The starting design is a 92-residue minibinder against a DUF3791 domain-containing protein from Clostridium tagluense.

Target: MEDRQYFLIWCIEAVKRIKGISGSRVYNKLKECDCLKFIIDNYEVIHSESEEYIVEDIVEFCKNRGVLFK

Starting design: NKKLESIKEFLDLLEDRVKRLIKKGEPTKKEIDRLAKAVTAIMRQVEAKLKKKEEDDDDDDDDDELKKILKSLKKQARLIIRLLIKLSAKQQ

Predicted starting complex, target first:
Amino acid sequence: MEDRQYFLIWCIEAVKRIKGISGSRVYNKLKECDCLKFIIDNYEVIHSESEEYIVEDIVEFCKNRGVLFK
Amino acid sequence: NKKLESIKEFLDLLEDRVKRLIKKGEPTKKEIDRLAKAVTAIMRQVEAKLKKKEEDDDDDDDDDELKKILKSLKKQARLIIRLLIKLSAKQQ
């Protein structure tokens, strides 16, 4: 598995734990607002952040595109 | 450039975060250090892309637009760093 694909899976699990929603719902929300591409395009910076800041960046990016994690 | 748009969105997100911390007036050292690390890493990415474009010496008009975008991103990153320095100076 490529490091970037593994990291995307890790991000989904991190959002799942912190927001308390199912993995499929997380994946669908990230796909809906193109957040998966955002994570990949900024991989070098995002993957070096701690879990809480990675999730914060993801949530804020999605919020700016109208996708909320309830 | 779709990748540059993603980088711009990331810088905008980080800039907004810094501005909110300035309004709060009590950021932690951990928050400041995390933001400084992220913005510095983005700035280094932008600088590397700008240097590569200058080395290609391709005088295409499309390259002028790309260079302008890269220079703007670099300026934004530097501004955020200056805000973080001010924020750090306010800590005890």

The binder lays two helices against an acidic, mostly helical surface. On helix 1, F10 packs among target F38, N42, V45, I46 and D57, L13 rests on target E60 and F61, and E9 and R17 form salt bridges. Helix 2 brings K30 and R34 to target Y53 and nearby carboxylates, and A41 and I42 to target V45.

All structures and binding effects here are computed by a model, not measured. Each trial edits the baseline, the best design so far. Residues belong to the binder unless marked as the target's.

## Trial 1: L14Q/E31A

L14 grazes target D57, and E31 grazes target Y53. With L14Q/E31A in place, predicted binding is about the same, so the baseline stays. Q14 hydrogen-bonds to target D57 and A31 packs on target Y53, but K3, F10 and R17 lose some packing. Gains and losses may cancel.

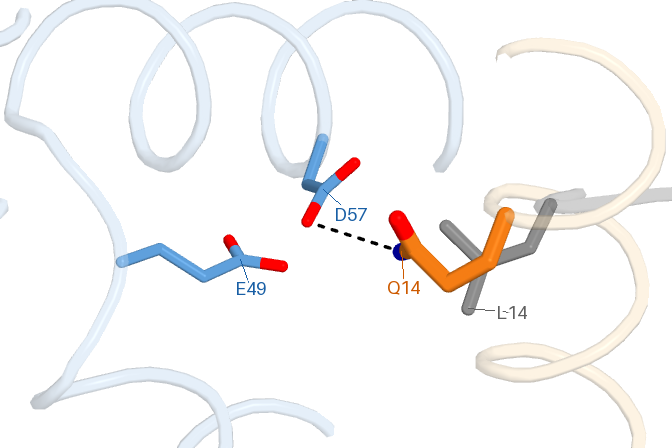
L14Q near target E49 and D57, with the old side chain gray, the new one orange and target residues blue. These views use one predicted model apiece and draw its polar contacts as dashes; a bond that most other predictions lack is treated as absent in the text.

## Trial 2: K3Q/A38G

K3 packs on target D41, while A38 brushes target V45 and E49. With K3Q/A38G installed, the binder is expected to be inferior, and the model cannot place it reliably. Removing a positive charge beside an aspartate may hurt, as may a helix-loosening glycine. Neither edit is kept.

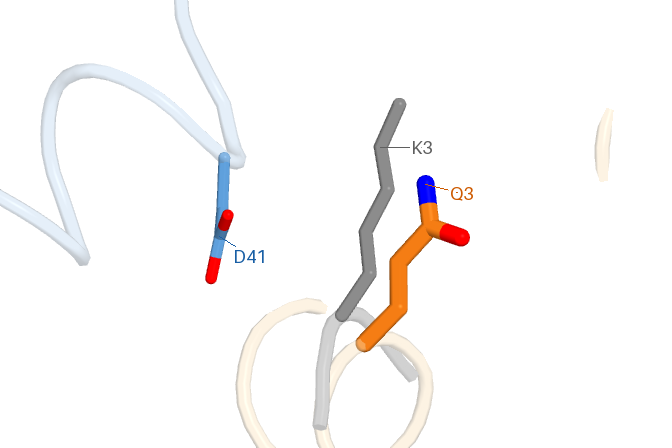
K3Q beside target D41.

## Trial 3: A41K/Q45I

A41 packs on target V45, and Q45 lightly touches target E44 and V45. Of the two designs, the variant is the better predicted binder and becomes the baseline. K41 keeps the packing and reaches target S48 with a hydrogen bond, while I45 packs on target E44. Both plausibly extend the grip of helix 2, though their shares cannot be separated.

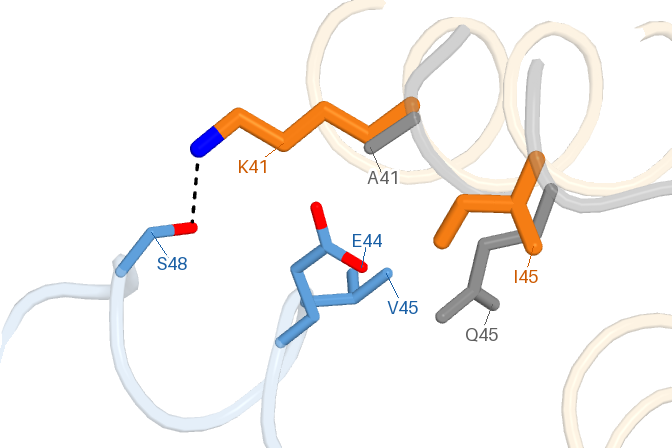
A41K/Q45I with target E44, V45 and S48.

## Trial 4: F10N/R20E/E31D

F10 fills the patch around target F38 and I46, R20 pairs with target E60, and E31 lies near the like-charged target E56. The sequence containing F10N/R20E/E31D is predicted to bind far more loosely and is dropped. No dependable pose emerges. Losing the aromatic ring and turning a salt bridge into repulsion are both plausible causes.

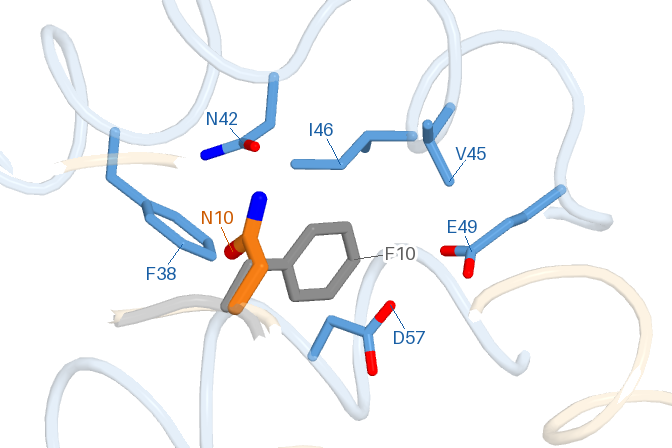
F10N overlaid on the baseline pose, among target F38, V45 and I46.

## Trial 5: F10K/K30P/A38Q

F10 occupies its patch, K30 pairs with target E52 and packs on target Y53, and A38 skims target V45 and E49. With these edits, the modelled hold loosens greatly and the placement becomes uncertain. Lysine would put charge on a largely nonpolar patch, and proline can disrupt a helix. The baseline stands.

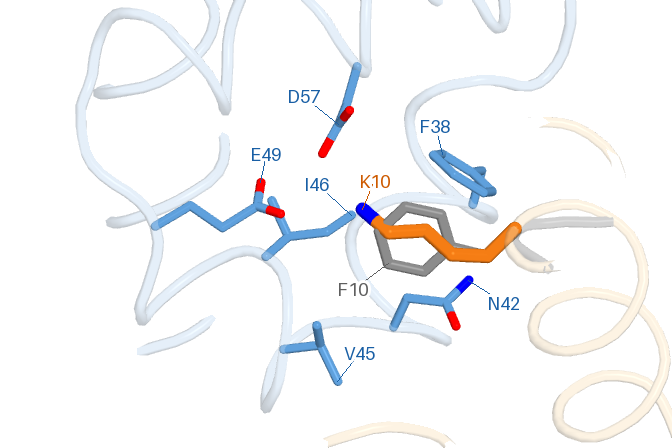
F10K overlaid on the baseline pose, among target F38, V45 and I46.

## Trial 6: E9K/E31I/K41H

E9 packs on target F61 and pairs with target R65, E31 sits near target E56, and K41 contacts target V45 and S48. These edits leave the predicted hold much looser, with no trustworthy pose, and are discarded. K9 would face another positive charge, and histidine may lack lysine's reach.

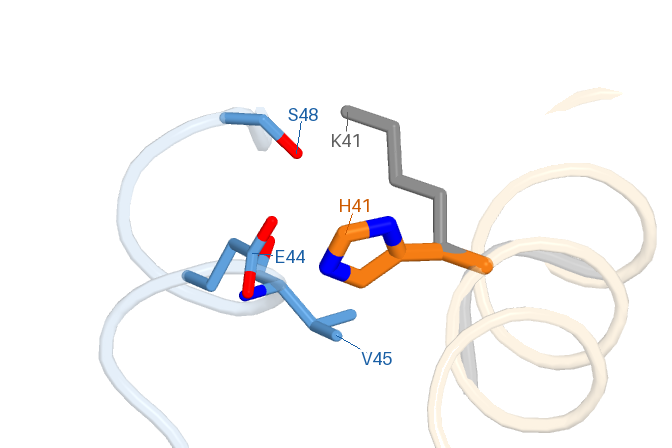
K41H overlaid on the baseline pose, near target E44, V45 and S48.

## Trial 7: K2E/E31R/R34Y

K2 has no steady contact, and E31 is near target E56. R34 packs on target Y53 and forms salt bridges with target E49, E56 and D57. With K2E/E31R/R34Y in place, the binder is predicted to bind better, and all three carry forward.

E2 pairs with target K37, and R31 with target E56. Y34 packs on target E49 and Y53 and hydrogen-bonds to target D57, while K30 loses its contacts. Better charge matching and aromatic packing could both contribute.

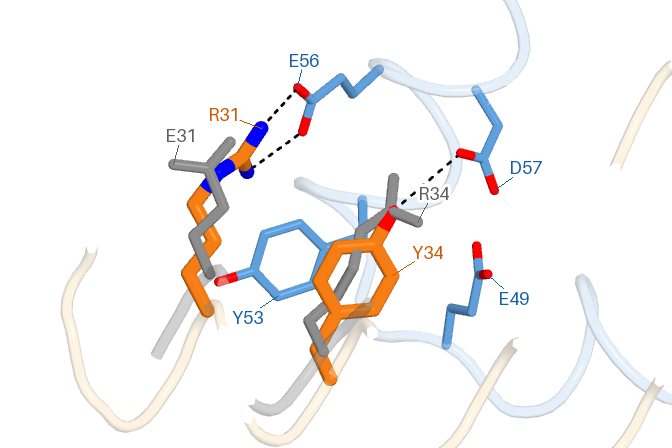
R34Y and E31R with target E49, Y53, E56 and D57.

## Trial 8: E2H/L14D

E2 forms a salt bridge with target K37, and L14 just reaches target D57. With E2H/L14D installed, the binder is expected to be far inferior, so the baseline stays. The pose changes, and neither new residue holds a contact. The lost bridge may matter, as may repulsion between D14 and target D57.

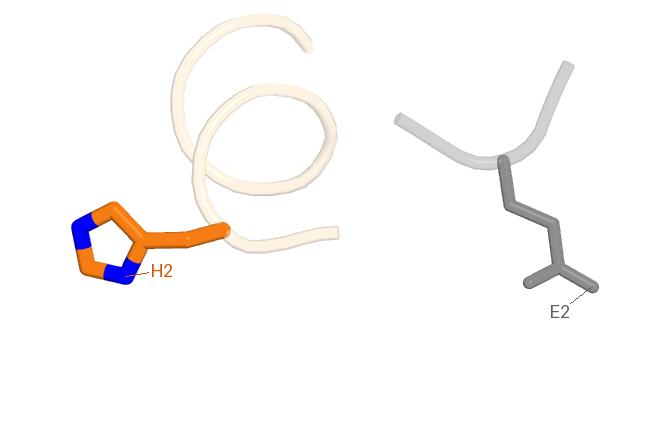
E2H with the old binder laid onto the new pose, and no target residue close enough to draw.

## Trial 9: L13M

L13 packs on target E60 and F61. Of the baseline and the L13M variant, neither is clearly the better predicted binder, so leucine stays. M13 additionally reaches target F38 and D57. The site seems to accept either hydrophobic side chain, and extra contacts need not mean a gain.

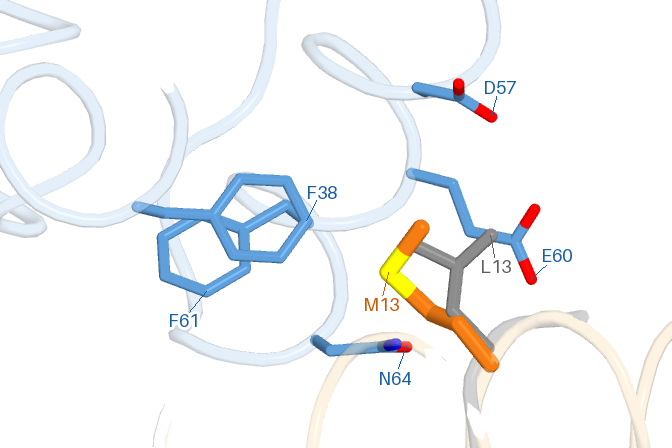
L13M among target F38, D57, E60 and F61.

## Trial 10: R31M/Y34F/A38Y

R31 pairs with target E56, Y34 packs on target E49 and Y53 and hydrogen-bonds to target D57, and A38 grazes target V45 and E49. The sequence containing these edits binds far more loosely in the model, finds no reliable pose and is set aside. Methionine and phenylalanine cannot make the old polar links, and Y38 may crowd the interface.

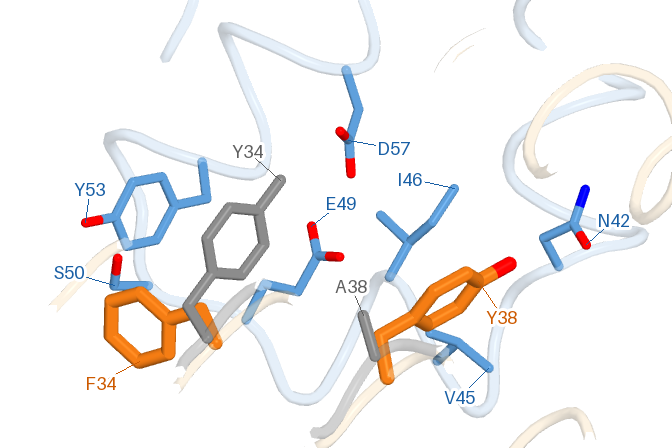
Y34F and A38Y overlaid on the baseline pose, near target V45, E49, Y53 and D57.

## Trial 11: R31D

R31 forms a salt bridge with target E56. With R31D, the predicted hold tightens, giving a new baseline. D31 packs on target Y53 and makes hydrogen bonds to it, including one involving backbone. K30 regains its bridge to target E52, and K37 gains one to target E49.

This single edit shows that an acid can be favored beside an acidic surface, probably because its short side chain fits against target Y53. The same residue appeared in trial 4, which suggests the accompanying edits caused that loss.

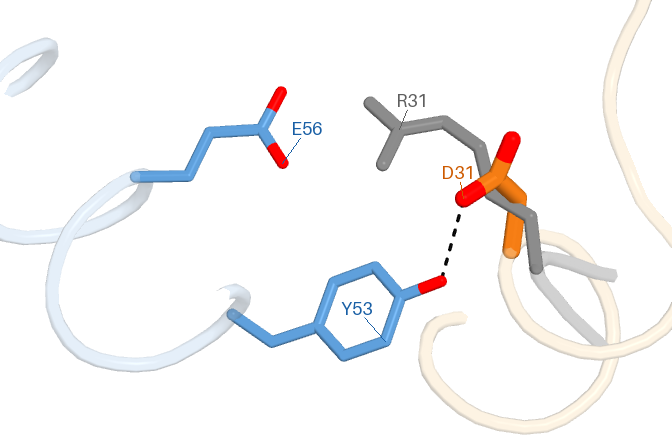
R31D with target Y53 and E56.

## Trial 12: I45S

I45 now only brushes target E44 and V45. I45S leaves the computed hold much looser and is not kept. S45 has no steady contact, and D31, Y34 and K37 each lose an interaction. Isoleucine's faint contacts do not explain so large an effect; its bulk may help seat helix 2.

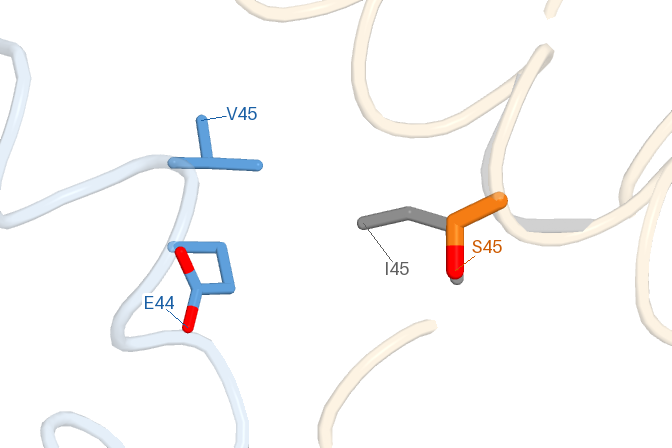
I45S near target E44 and V45.

## Trial 13: K3N/F10E/K30I

K3 rests on target D41, F10 fills its patch, and K30 contacts target E52 and Y53. With K3N/F10E/K30I in place, predicted binding is far worse, and the baseline stays. The binder shifts to another pose where none of the three makes steady contact. A carboxylate probably suits the F10 patch poorly, and two positive charges are lost as well.

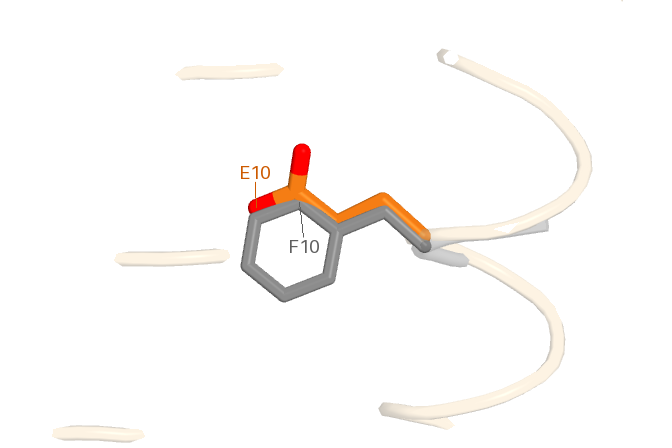
F10E with the old binder laid onto the new pose, and no target residue close enough to draw.

## Trial 14: D31S/A38Y

D31 packs on and hydrogen-bonds to target Y53, while A38 skims target V45. With D31S/A38Y installed, the binder is expected to be much inferior, and both edits are dropped. Y38 packs on target V45, E49 and Y53, but S31 hardly reaches target Y53 and Y34 loses its hydrogen bond. The new ring may displace its neighbors, or serine may be a poor substitute for aspartate.

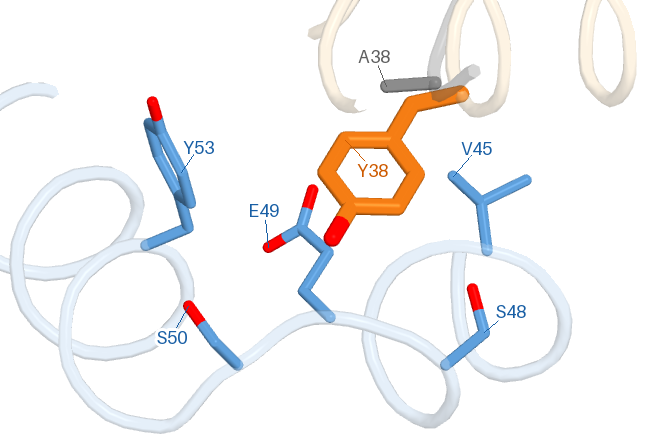
A38Y with target V45, E49 and Y53.

## Trial 15: F10I/L13D

F10 sits among target F38, V45 and I46, and L13 packs on target F61. Of the two designs, the baseline is by far the better predicted binder and is retained. The variant has no settled pose. Isoleucine may underfill the patch, while D13 would set a charge against an aromatic ring and near target carboxylates.

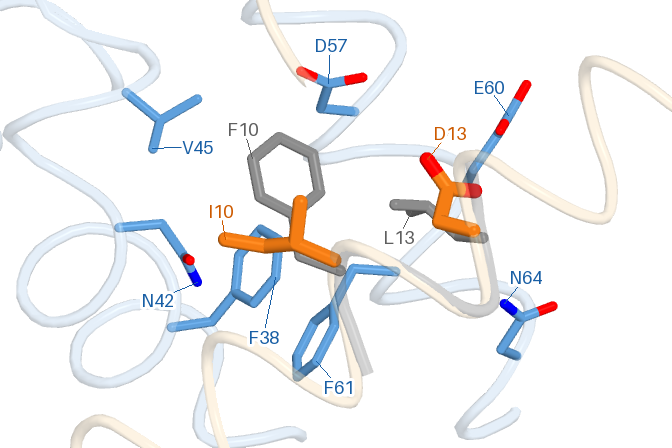
F10I/L13D overlaid on the baseline pose, near target F38, V45, E60 and F61.

## Trial 16: K3M/Y34F/K37F

K3 packs on target D41, Y34 hydrogen-bonds to target D57 amid its packing, and K37 pairs with target E49. The sequence containing these edits is predicted to bind far more loosely, cannot be placed reliably and is discarded. Each edit removes a polar group facing a carboxylate, a likely shared cost.

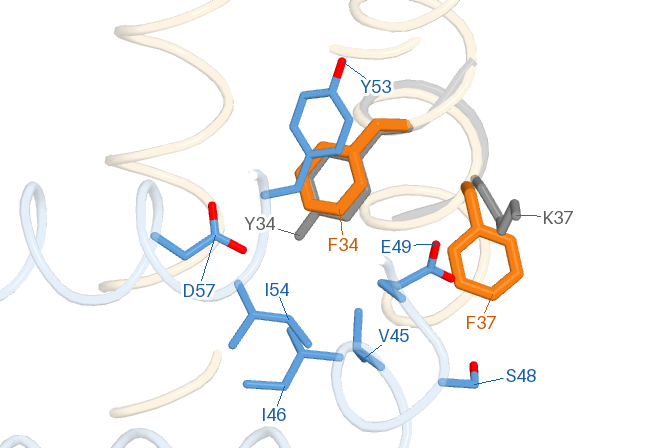
Y34F and K37F overlaid on the baseline pose, near target E49, Y53 and D57.

## Trial 17: K41I/I45R

K41 now packs on target V45, hydrogen-bonds to its backbone and to target S48, and pairs with target E49. I45 brushes target E44 and V45. With K41I/I45R, the modelled hold loosens greatly, so the baseline stays. R45 pairs with target E44 and hydrogen-bonds to the backbone of target D41, but I41 keeps only the packing. The new links apparently cannot replace lysine's network, the isoleucine at 45, or both.

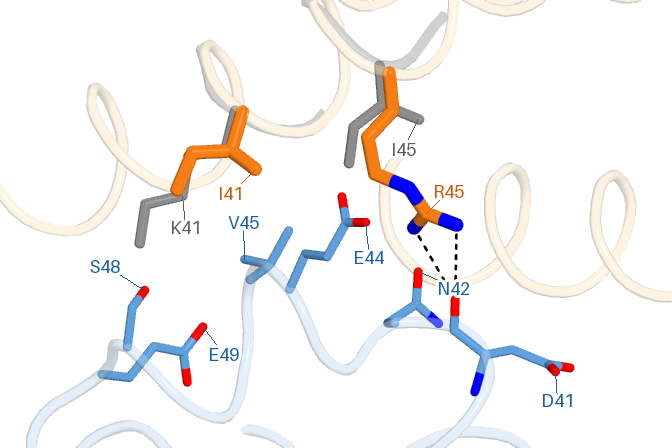
K41I/I45R with target D41, E44, V45, S48 and E49.

## Trial 18: N1M/E5K/K37R

N1 and E5 have no steady contacts, while K37 packs on and pairs with target E49. N1M/E5K/K37R leaves the predicted hold tighter, and all three are kept. R37 retains the salt bridge, K30 gains a backbone hydrogen bond with target Y53, and M1 and K5 make no steady contact. The contacts explain little, though E5K adds positive charge that may suit this acidic target.

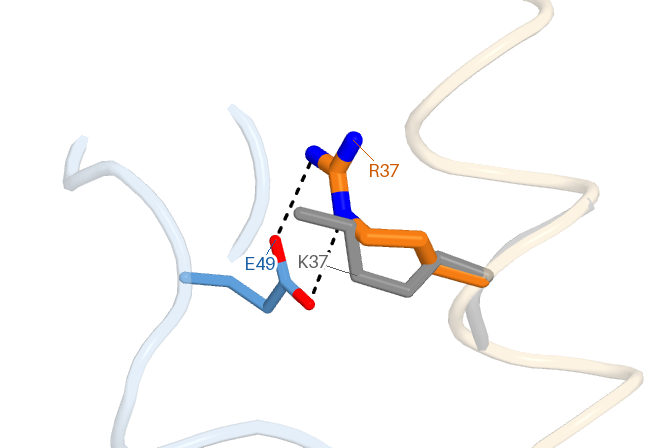
K37R beside target E49.

## What the target wants

The trial 18 design is the best overall, with a confidently modelled interface and far better predicted binding than the start. It carries N1M/K2E/E5K/E31D/R34Y/K37R/A41K/Q45I.

Final design: MEKLKSIKEFLDLLEDRVKRLIKKGEPTKKDIDYLARAVTKIMRIVEAKLKKKEEDDDDDDDDDELKKILKSLKKQARLIIRLLIKLSAKQQ

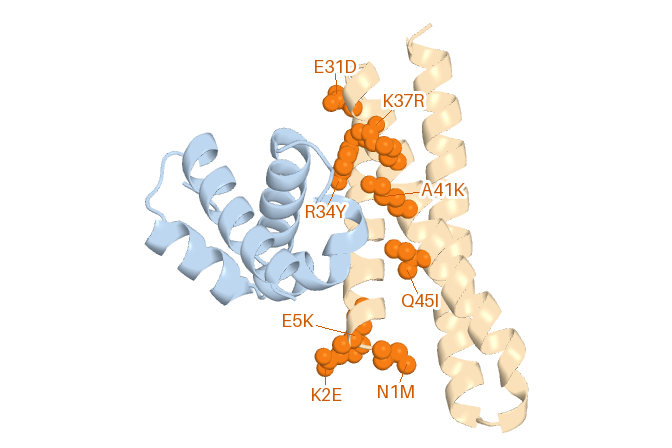
The final complex, with the target pale blue, the binder pale orange and side chains that differ from the start as orange spheres.

On helix 1, the predictions favor phenylalanine at 10 against target F38, V45 and I46, and leucine or methionine at 13 against target F61. Every replacement of F10 fares badly, though always alongside other edits. Around this core, the best design keeps K3 and S6 at target D41, E9 opposite target R65, and R17 and R20 facing target E56, D57 and E60.

On helix 2, they favor K30 and a short aspartate at 31 against target Y53, tyrosine at 34 with its hydroxyl available to target D57, and long basic side chains at 37 and 41 near target E49. Position 38 does best as a small alanine, with isoleucines at 42 and 45 beside target V45. The clearest single-edit evidence is for aspartate over arginine at 31 and isoleucine over serine at 45.

The predictions argue against charges in the hydrophobic core, glycine or proline in helix 2, bulk at 38, and nonpolar replacements for residues that pair with the target's carboxylates, although these warnings all rest on combined edits.